Researcher: How does a small binder cover a long helical surface where leucines, alanines and a cluster of aromatic rings lie among polar and acidic side chains? The target is a WXG100 family type VII secretion target from Aeromicrobium, and the design is a two-helix minibinder of 68 residues.

Target: MNQMFGMNIEQIRALSGQLDAAGHEVEQILASLTKGLSVTPWKGNDRTRFEHEWQTAHTAGLRNAAAALHQAARGAKQSADEQHRASEH

Starting binder: NDKEEIKKYLKEALERLEAIKKRVDERKEQFEKISPNEPIDALAEIALEALRDVIDDIKEALEEIEND

Folding the sequences together gives this model.
Amino acid sequence: MNQMFGMNIEQIRALSGQLDAAGHEVEQILASLTKGLSVTPWKGNDRTRFEHEWQTAHTAGLRNAAAALHQAARGAKQSADEQHRASEH
Amino acid sequence: NDKEEIKKYLKEALERLEAIKKRVDERKEQFEKISPNEPIDALAEIALEALRDVIDDIKEALEEIEND
Repeated sequence: MNQMFGMNIEQIRALSGQLDAAGHEVEQILASLTKGLSVTPWKGNDRTRFEHEWQTAHTAGLRNAAAALHQAARGAKQSADEQHRASEH
Repeated sequence: NDKEEIKKYLKEALERLEAIKKRVDERKEQFEKISPNEPIDALAEIALEALRDVIDDIKEALEEIEND
């Protein structure tokens, strides 16, 4: 029983770490796109429309995805901690 | 040229997001085999849906730029 709980806990902790790392990667993608857009000299009505959609819809989507990944990582960590406490009894 | 640079940034972001989504999906599948029906599975699914939605949004933006 304890050996099986230990293996499950370790796998949950690994999942938590990978979800958190994925959230950081999404945040890095957001930063990279924001910088690339800001330094690109493309001008015109097409740029203005895309830039508006970027600032309103697409940054929100990337932030939401990162937040969801971080929330899932926290949930996995909490589950591992709870199983660890249960295995001590 | 400038429009092509924006398209390059979007294409690179899509490749990275697709890779992230694939890794999260594969890890979630591995976890589901070990511990099915845990609350973690629901949270990971919400994260996968958010990734899919933003990937689709960026693909649509790229298509609009390419059709311009």

Modeller: It has to fit nonpolar side chains against that surface while leaving polar groups with partners or access to water. All the structures and binding outcomes here are computed predictions, not measurements. Each variant is compared with the parent sequence, meaning the best design up to that point.

Researcher: What does N37D do, in the loop between the binder's helices?

Modeller: It is predicted to be harmless. Neither asparagine nor aspartate keeps a steady hold on the target here, so the added charge seems to have little to act on. The swap is not kept.

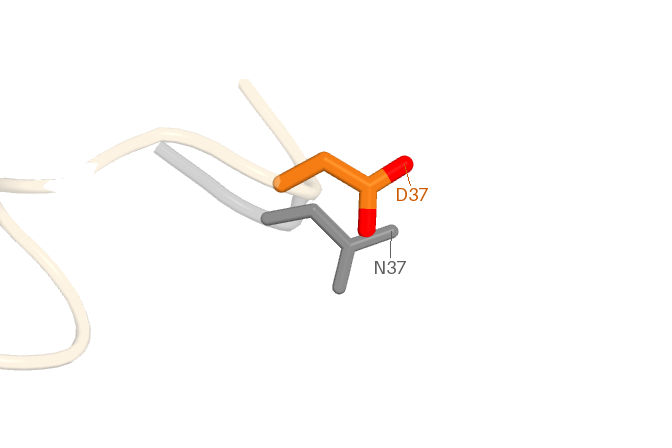
N37D, with no target residue near enough to draw; close-ups show the old side chain in gray, the new one in orange and target residues in blue. Only one of the repeated predictions is pictured each time, with dashes for its possible hydrogen bonds; some don't hold up in repeat predictions, and the text doesn't count them.

Researcher: And D2Y/R23P, at the binder's N-terminus and in its first helix?

Modeller: That is a large predicted loss, and both are dropped. In the parent sequence, D2 rests against target P41 and W42, and R23 forms a salt bridge with target E25. The variant cannot be placed reliably on the target, so its contacts are unknown. Proline plausibly disrupts the helix, but the two swaps cannot be separated.

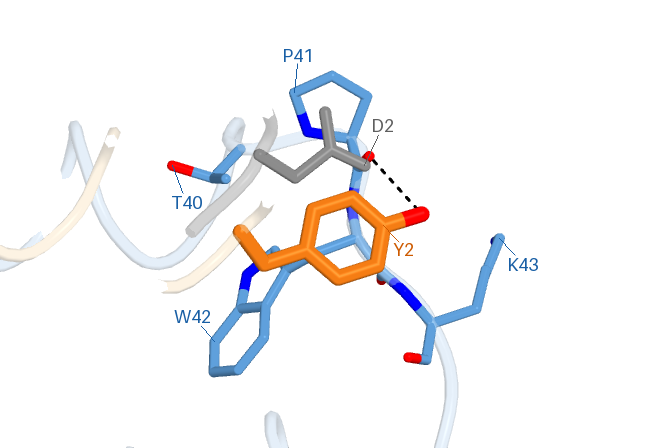
D2Y beside target T40, P41, W42 and K43.

Researcher: What about R27E/L43V, one swap in each helix?

Modeller: The variant ranks lower and is set aside. Glutamate still lies against target L15 and Q18 but lacks arginine's hydrogen bond to Q18. Valine keeps leucine's contact with target A72 and adds Q71. The missing bond may matter, as may valine's weaker preference for helices.

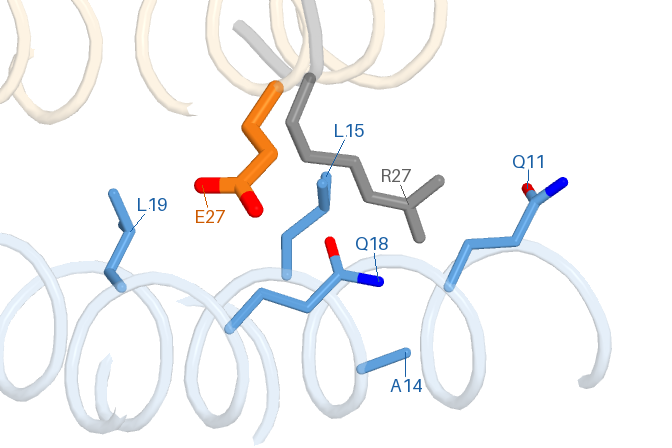
R27E with target L15, Q18 and their neighbours.

Researcher: How does L10Y/I34K fare, toward opposite ends of the first helix?

Modeller: It ranks about level, so the parent sequence stays. Leucine touches only target F50, whereas tyrosine also reaches L33, W54 and H58, hydrogen bonding to the histidine. Lysine gives up isoleucine's packing against target N8 and Q11 and merely grazes Q3, G6 and Q11. A gain and a loss might cancel, or both swaps might matter little.

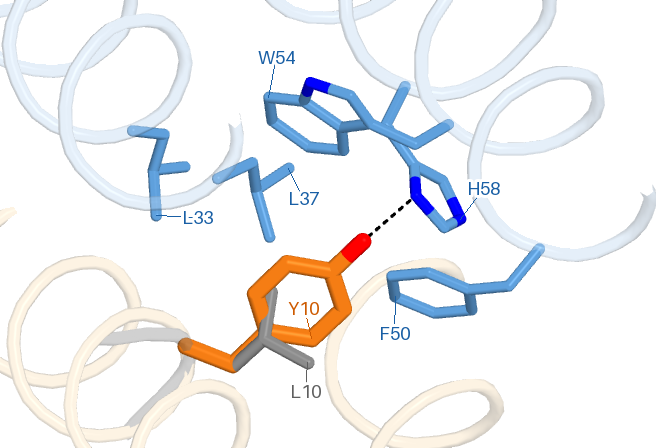
L10Y among target L33, L37, F50, W54 and H58.

Researcher: And L10F alone?

Modeller: It is a predicted gain and becomes the parent sequence. Phenylalanine keeps target F50 and adds L33 and W54, suggesting that a ring fills this hydrophobic patch better than leucine. Tyrosine reaches it too, so its hydroxyl or the accompanying I34K may mask a benefit. Among other shifts, binder D2 gains backbone hydrogen bonds with target T40 and W42.

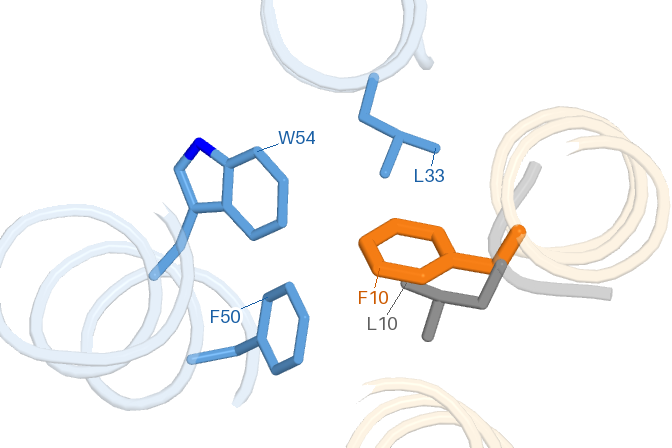
L10F with target L33, F50 and W54.

Researcher: What happens with L43Y, early in the second helix?

Modeller: Predicted binding hardly moves, and leucine stays. Tyrosine retains target A72 and adds G75, while a few contacts elsewhere disappear, including binder A47 against target A68. Alanine and glycine probably offer too flat a surface to reward a ring.

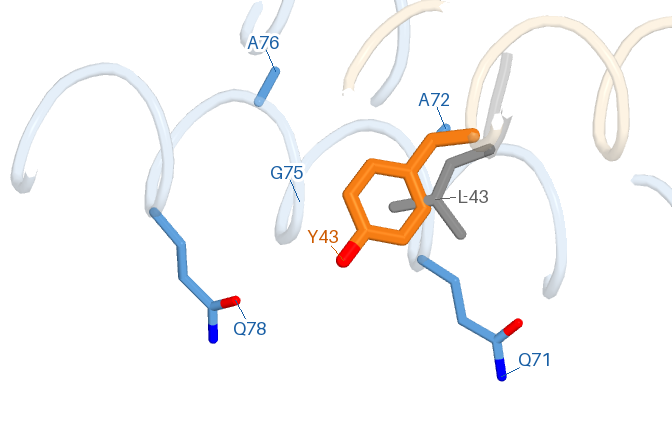
L43Y near target A72, G75 and surrounding residues.

Researcher: What of R23F, in the first helix?

Modeller: It is predicted to be harmless, though it is not adopted. The salt bridge to target E25 gives way to a ring resting on target Q18. That bridge therefore looks dispensable, at least when another contact replaces it.

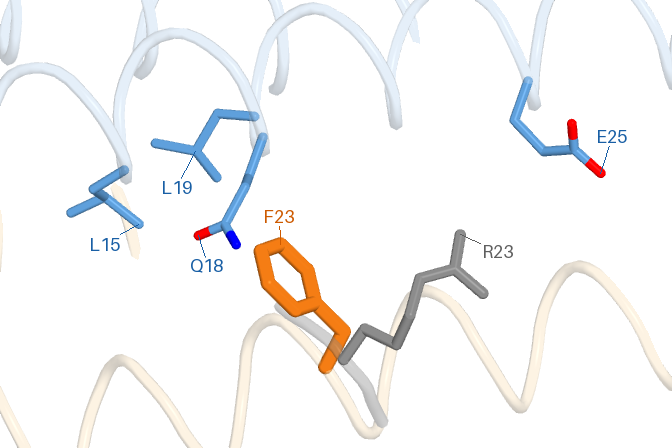
R23F with target L15, Q18, L19 and E25.

Researcher: And I65A, near the binder's C-terminus?

Modeller: That makes a poorer predicted binder, so isoleucine stays. It lies against target W42 and F50, whereas alanine has no lasting contact. The backbone hydrogen bonds of binder D2 also go. The likely lesson is that these rings need a sizeable nonpolar neighbour.

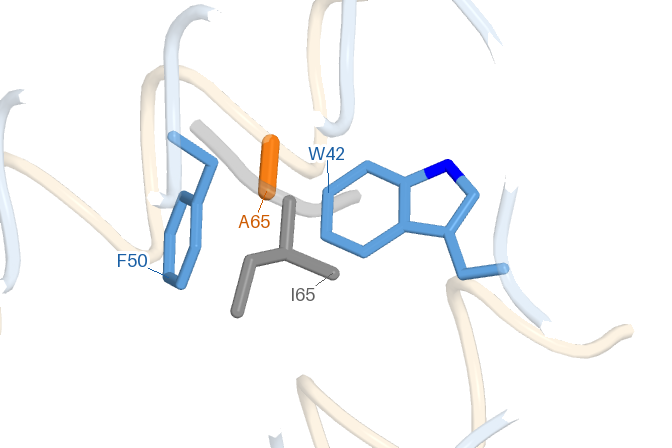
I65A beside target W42 and F50.

Researcher: What does D2P/E64N do, at the two ends of the chain?

Modeller: It leaves the ranking much the same, and neither swap is kept. Proline sits against target P41 and W42 but lacks aspartate's backbone hydrogen bonds to T40 and W42. Asparagine removes a negative charge near target E53 and makes no steady contact. Relief of repulsion could offset the lost bonds, though the pair cannot establish that.

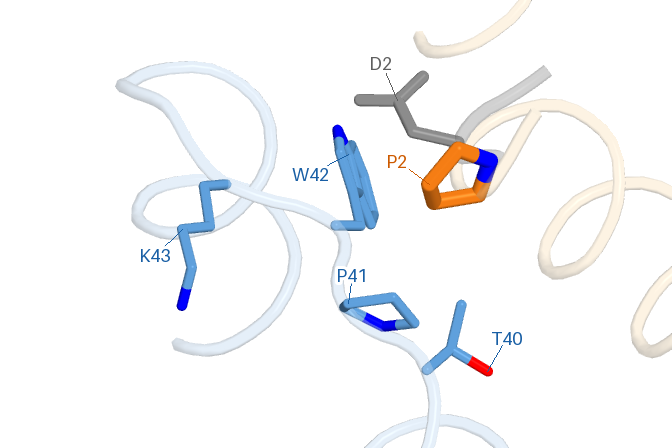
D2P with target T40, P41, W42 and K43.

Researcher: How about Y9M, in the first helix?

Modeller: The prediction is neutral, and tyrosine remains. Methionine touches target L33 and G36 where tyrosine touches S32 and G36, and contacts elsewhere shift both ways. A flexible nonpolar chain apparently serves about as well as the ring.

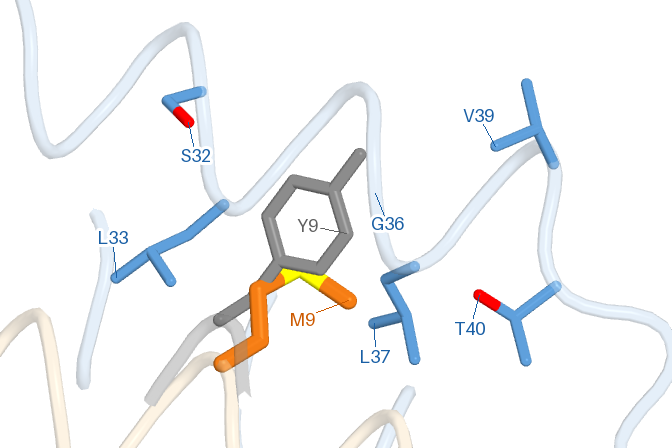
Y9M along the target stretch containing S32, L33 and G36.

Researcher: And R16K, further along that helix?

Modeller: It ranks alongside the parent sequence, which is retained. Lysine preserves the packing against target I29 but loses arginine's salt bridge to target E25. This suggests the bridge contributes little, as is common when charges can be solvated instead.

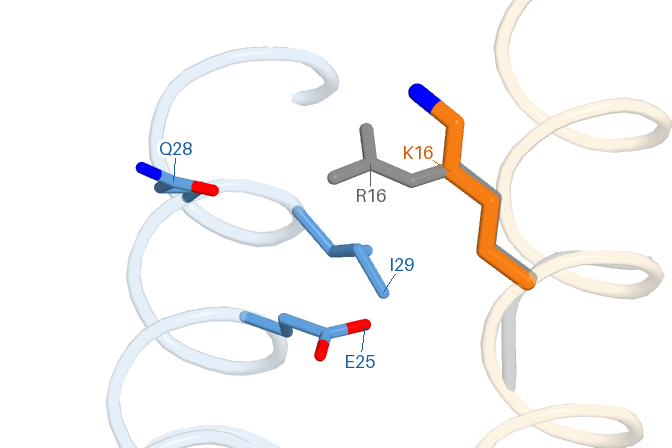
R16K with target E25, Q28 and I29.

Researcher: What comes of R27Q/P39R, in the first helix and at the start of the second?

Modeller: This is a better predicted binder, and both swaps enter the parent sequence. Glutamine gives up arginine's contact with target L15, stays against Q18 and makes a hydrogen bond to it that the preceding parent sequence lacks. Where proline has no steady partner, R39 hydrogen bonds to target Q78 and forms a salt bridge with E82. Both look like good polar matches, but neither can take the credit alone.

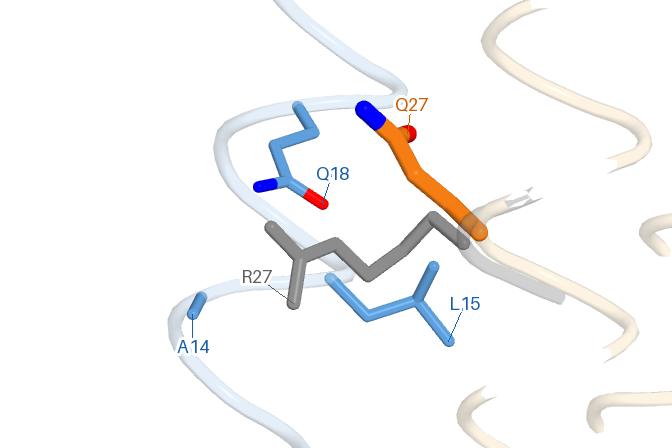
R27Q beside target A14, L15 and Q18.

Researcher: What does Y9W do in that background?

Modeller: It is predicted to be harmful and is discarded. Tryptophan keeps target G36 but loses S32. Other contacts rearrange, and the distant bond from binder R39 to target Q78 disappears. Since methionine is tolerated without touching target S32, the trouble may be fitting a broad, rigid indole onto this shallow surface.

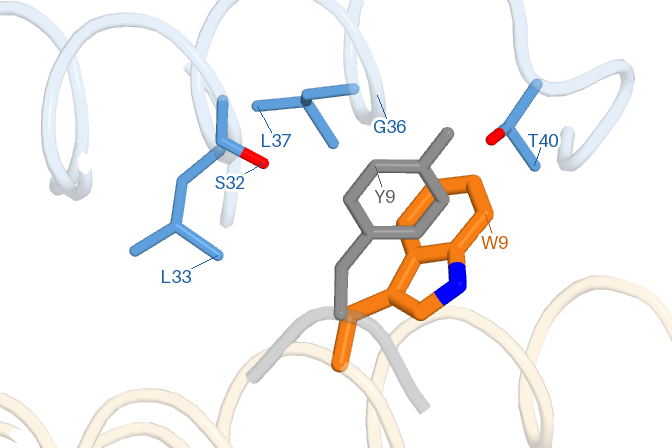
Y9W with target S32, L33, G36, L37 and T40.

Researcher: And R23Q/A47K, one in each helix?

Modeller: The pair is a predicted loss and is not carried forward. Glutamine loses the salt bridge to target E25 with nothing in its place. Lysine keeps alanine's contacts with target A68 and L69 and adds L19 and A72, all nonpolar. Burying a charge there could be costly despite the extra contact, although R23Q may share the blame.

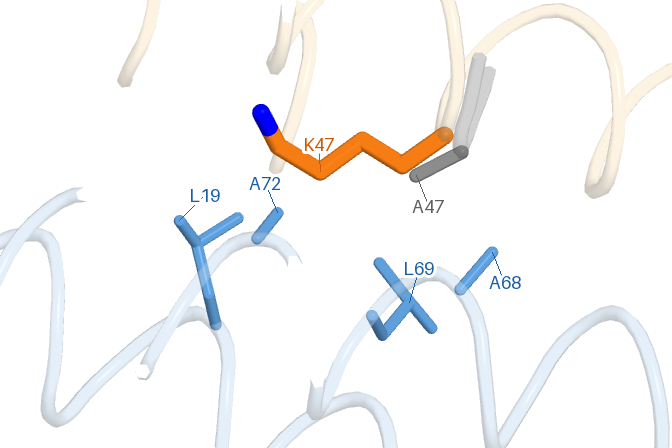
A47K among target L19, A68, L69 and A72.

Researcher: How does K33R compare, late in the first helix?

Modeller: There is no appreciable predicted change, so lysine stays. Neither side chain engages the target consistently, and the swap preserves the positive charge.

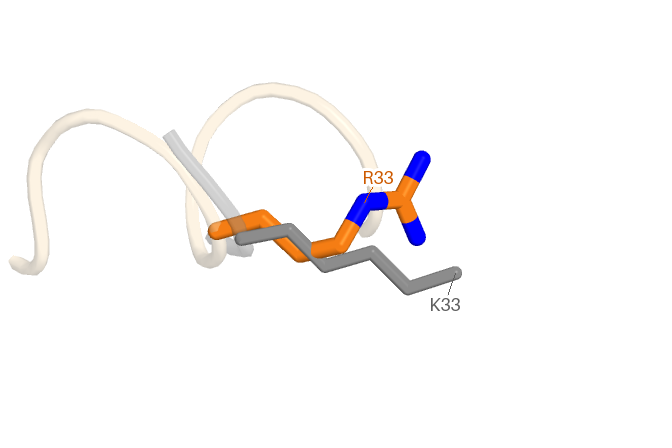
K33R, with no target residue close enough to show.

Researcher: And its neighbour, I34G?

Modeller: That is predicted to be harmless, but is not taken up. Isoleucine leans on target Q11, while glycine only brushes M4 and Q11. Binder S35 gains a hydrogen bond to target N8, which may compensate, or the isoleucine may simply contribute little.

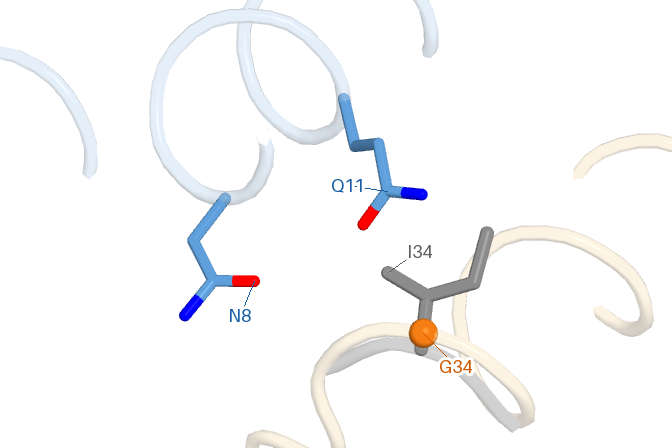
I34G near target N8 and Q11.

Researcher: What about I40L, early in the second helix?

Modeller: It ranks about the same, leaving the parent sequence unchanged. Both isomers contact target A76, so the position of the branch seems unimportant.

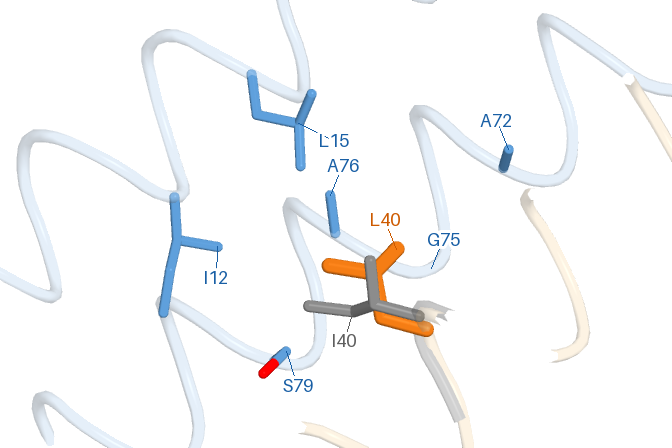
I40L with target A76 and nearby residues, including I12, L15 and S79.

Researcher: And A61I, toward the other end of that helix?

Modeller: It brings neither a predicted gain nor a loss, and alanine is retained. Isoleucine touches the same target residues, F50 and H58, while binder I65 loses its contacts with target W42 and F50. The added bulk may just substitute for its neighbour in covering the aromatic patch.

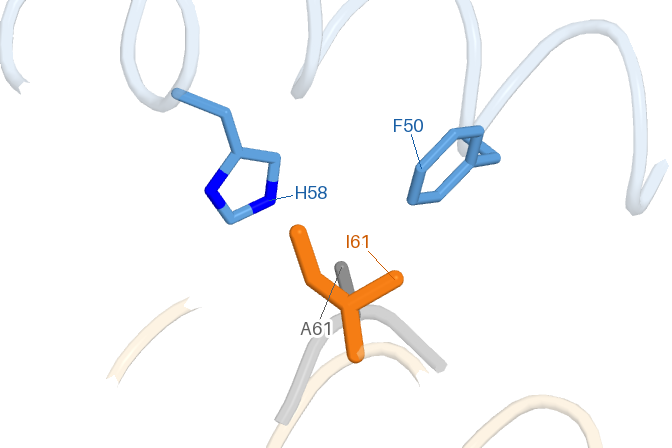
A61I beside target F50 and H58.

Researcher: Which design comes out best overall?

Modeller: The one carrying L10F/R27Q/P39R. It is a better predicted binder than the starting design, and its interface is modelled with confidence.

Final binder: NDKEEIKKYFKEALERLEAIKKRVDEQKEQFEKISPNERIDALAEIALEALRDVIDDIKEALEEIEND

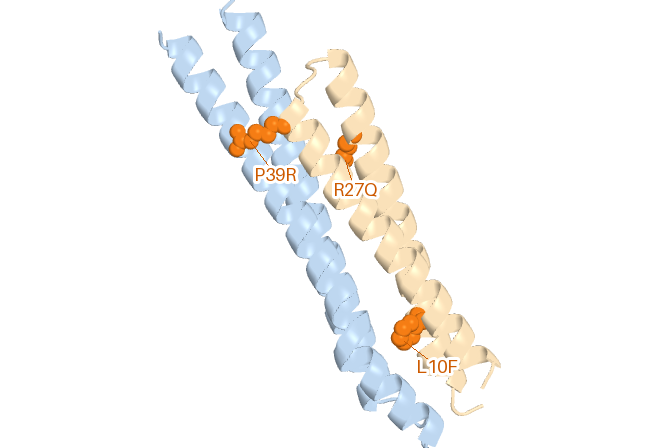
The whole final complex, with the target in pale blue, the binder in pale orange and the side chains changed by L10F/R27Q/P39R as orange spheres.

Researcher: So what does this target want from a binder?

Modeller: The predictions favor nonpolar cover for its aromatic cluster. The clearest evidence is for phenylalanine at binder position 10, against target L33, F50 and W54, and a substantial side chain such as isoleucine at 65, against target W42 and F50. Binder L17, V24, L51 and V54 continue the hydrophobic strip, though no swap tests them. Polar partners are favored as a pair: glutamine at binder position 27 for target Q18, and arginine at 39 for target Q78 and E82.

On the binder, the predictions argue against tryptophan at 9 and alanine at 65. With less certainty, because each comes with another swap, they also disfavor proline within the first helix, glutamate at 27 and lysine at 47. Binder positions 16, 33, 34, 37 and 40 tolerate the swaps tried, and extra contacts alone do not ensure better predicted binding.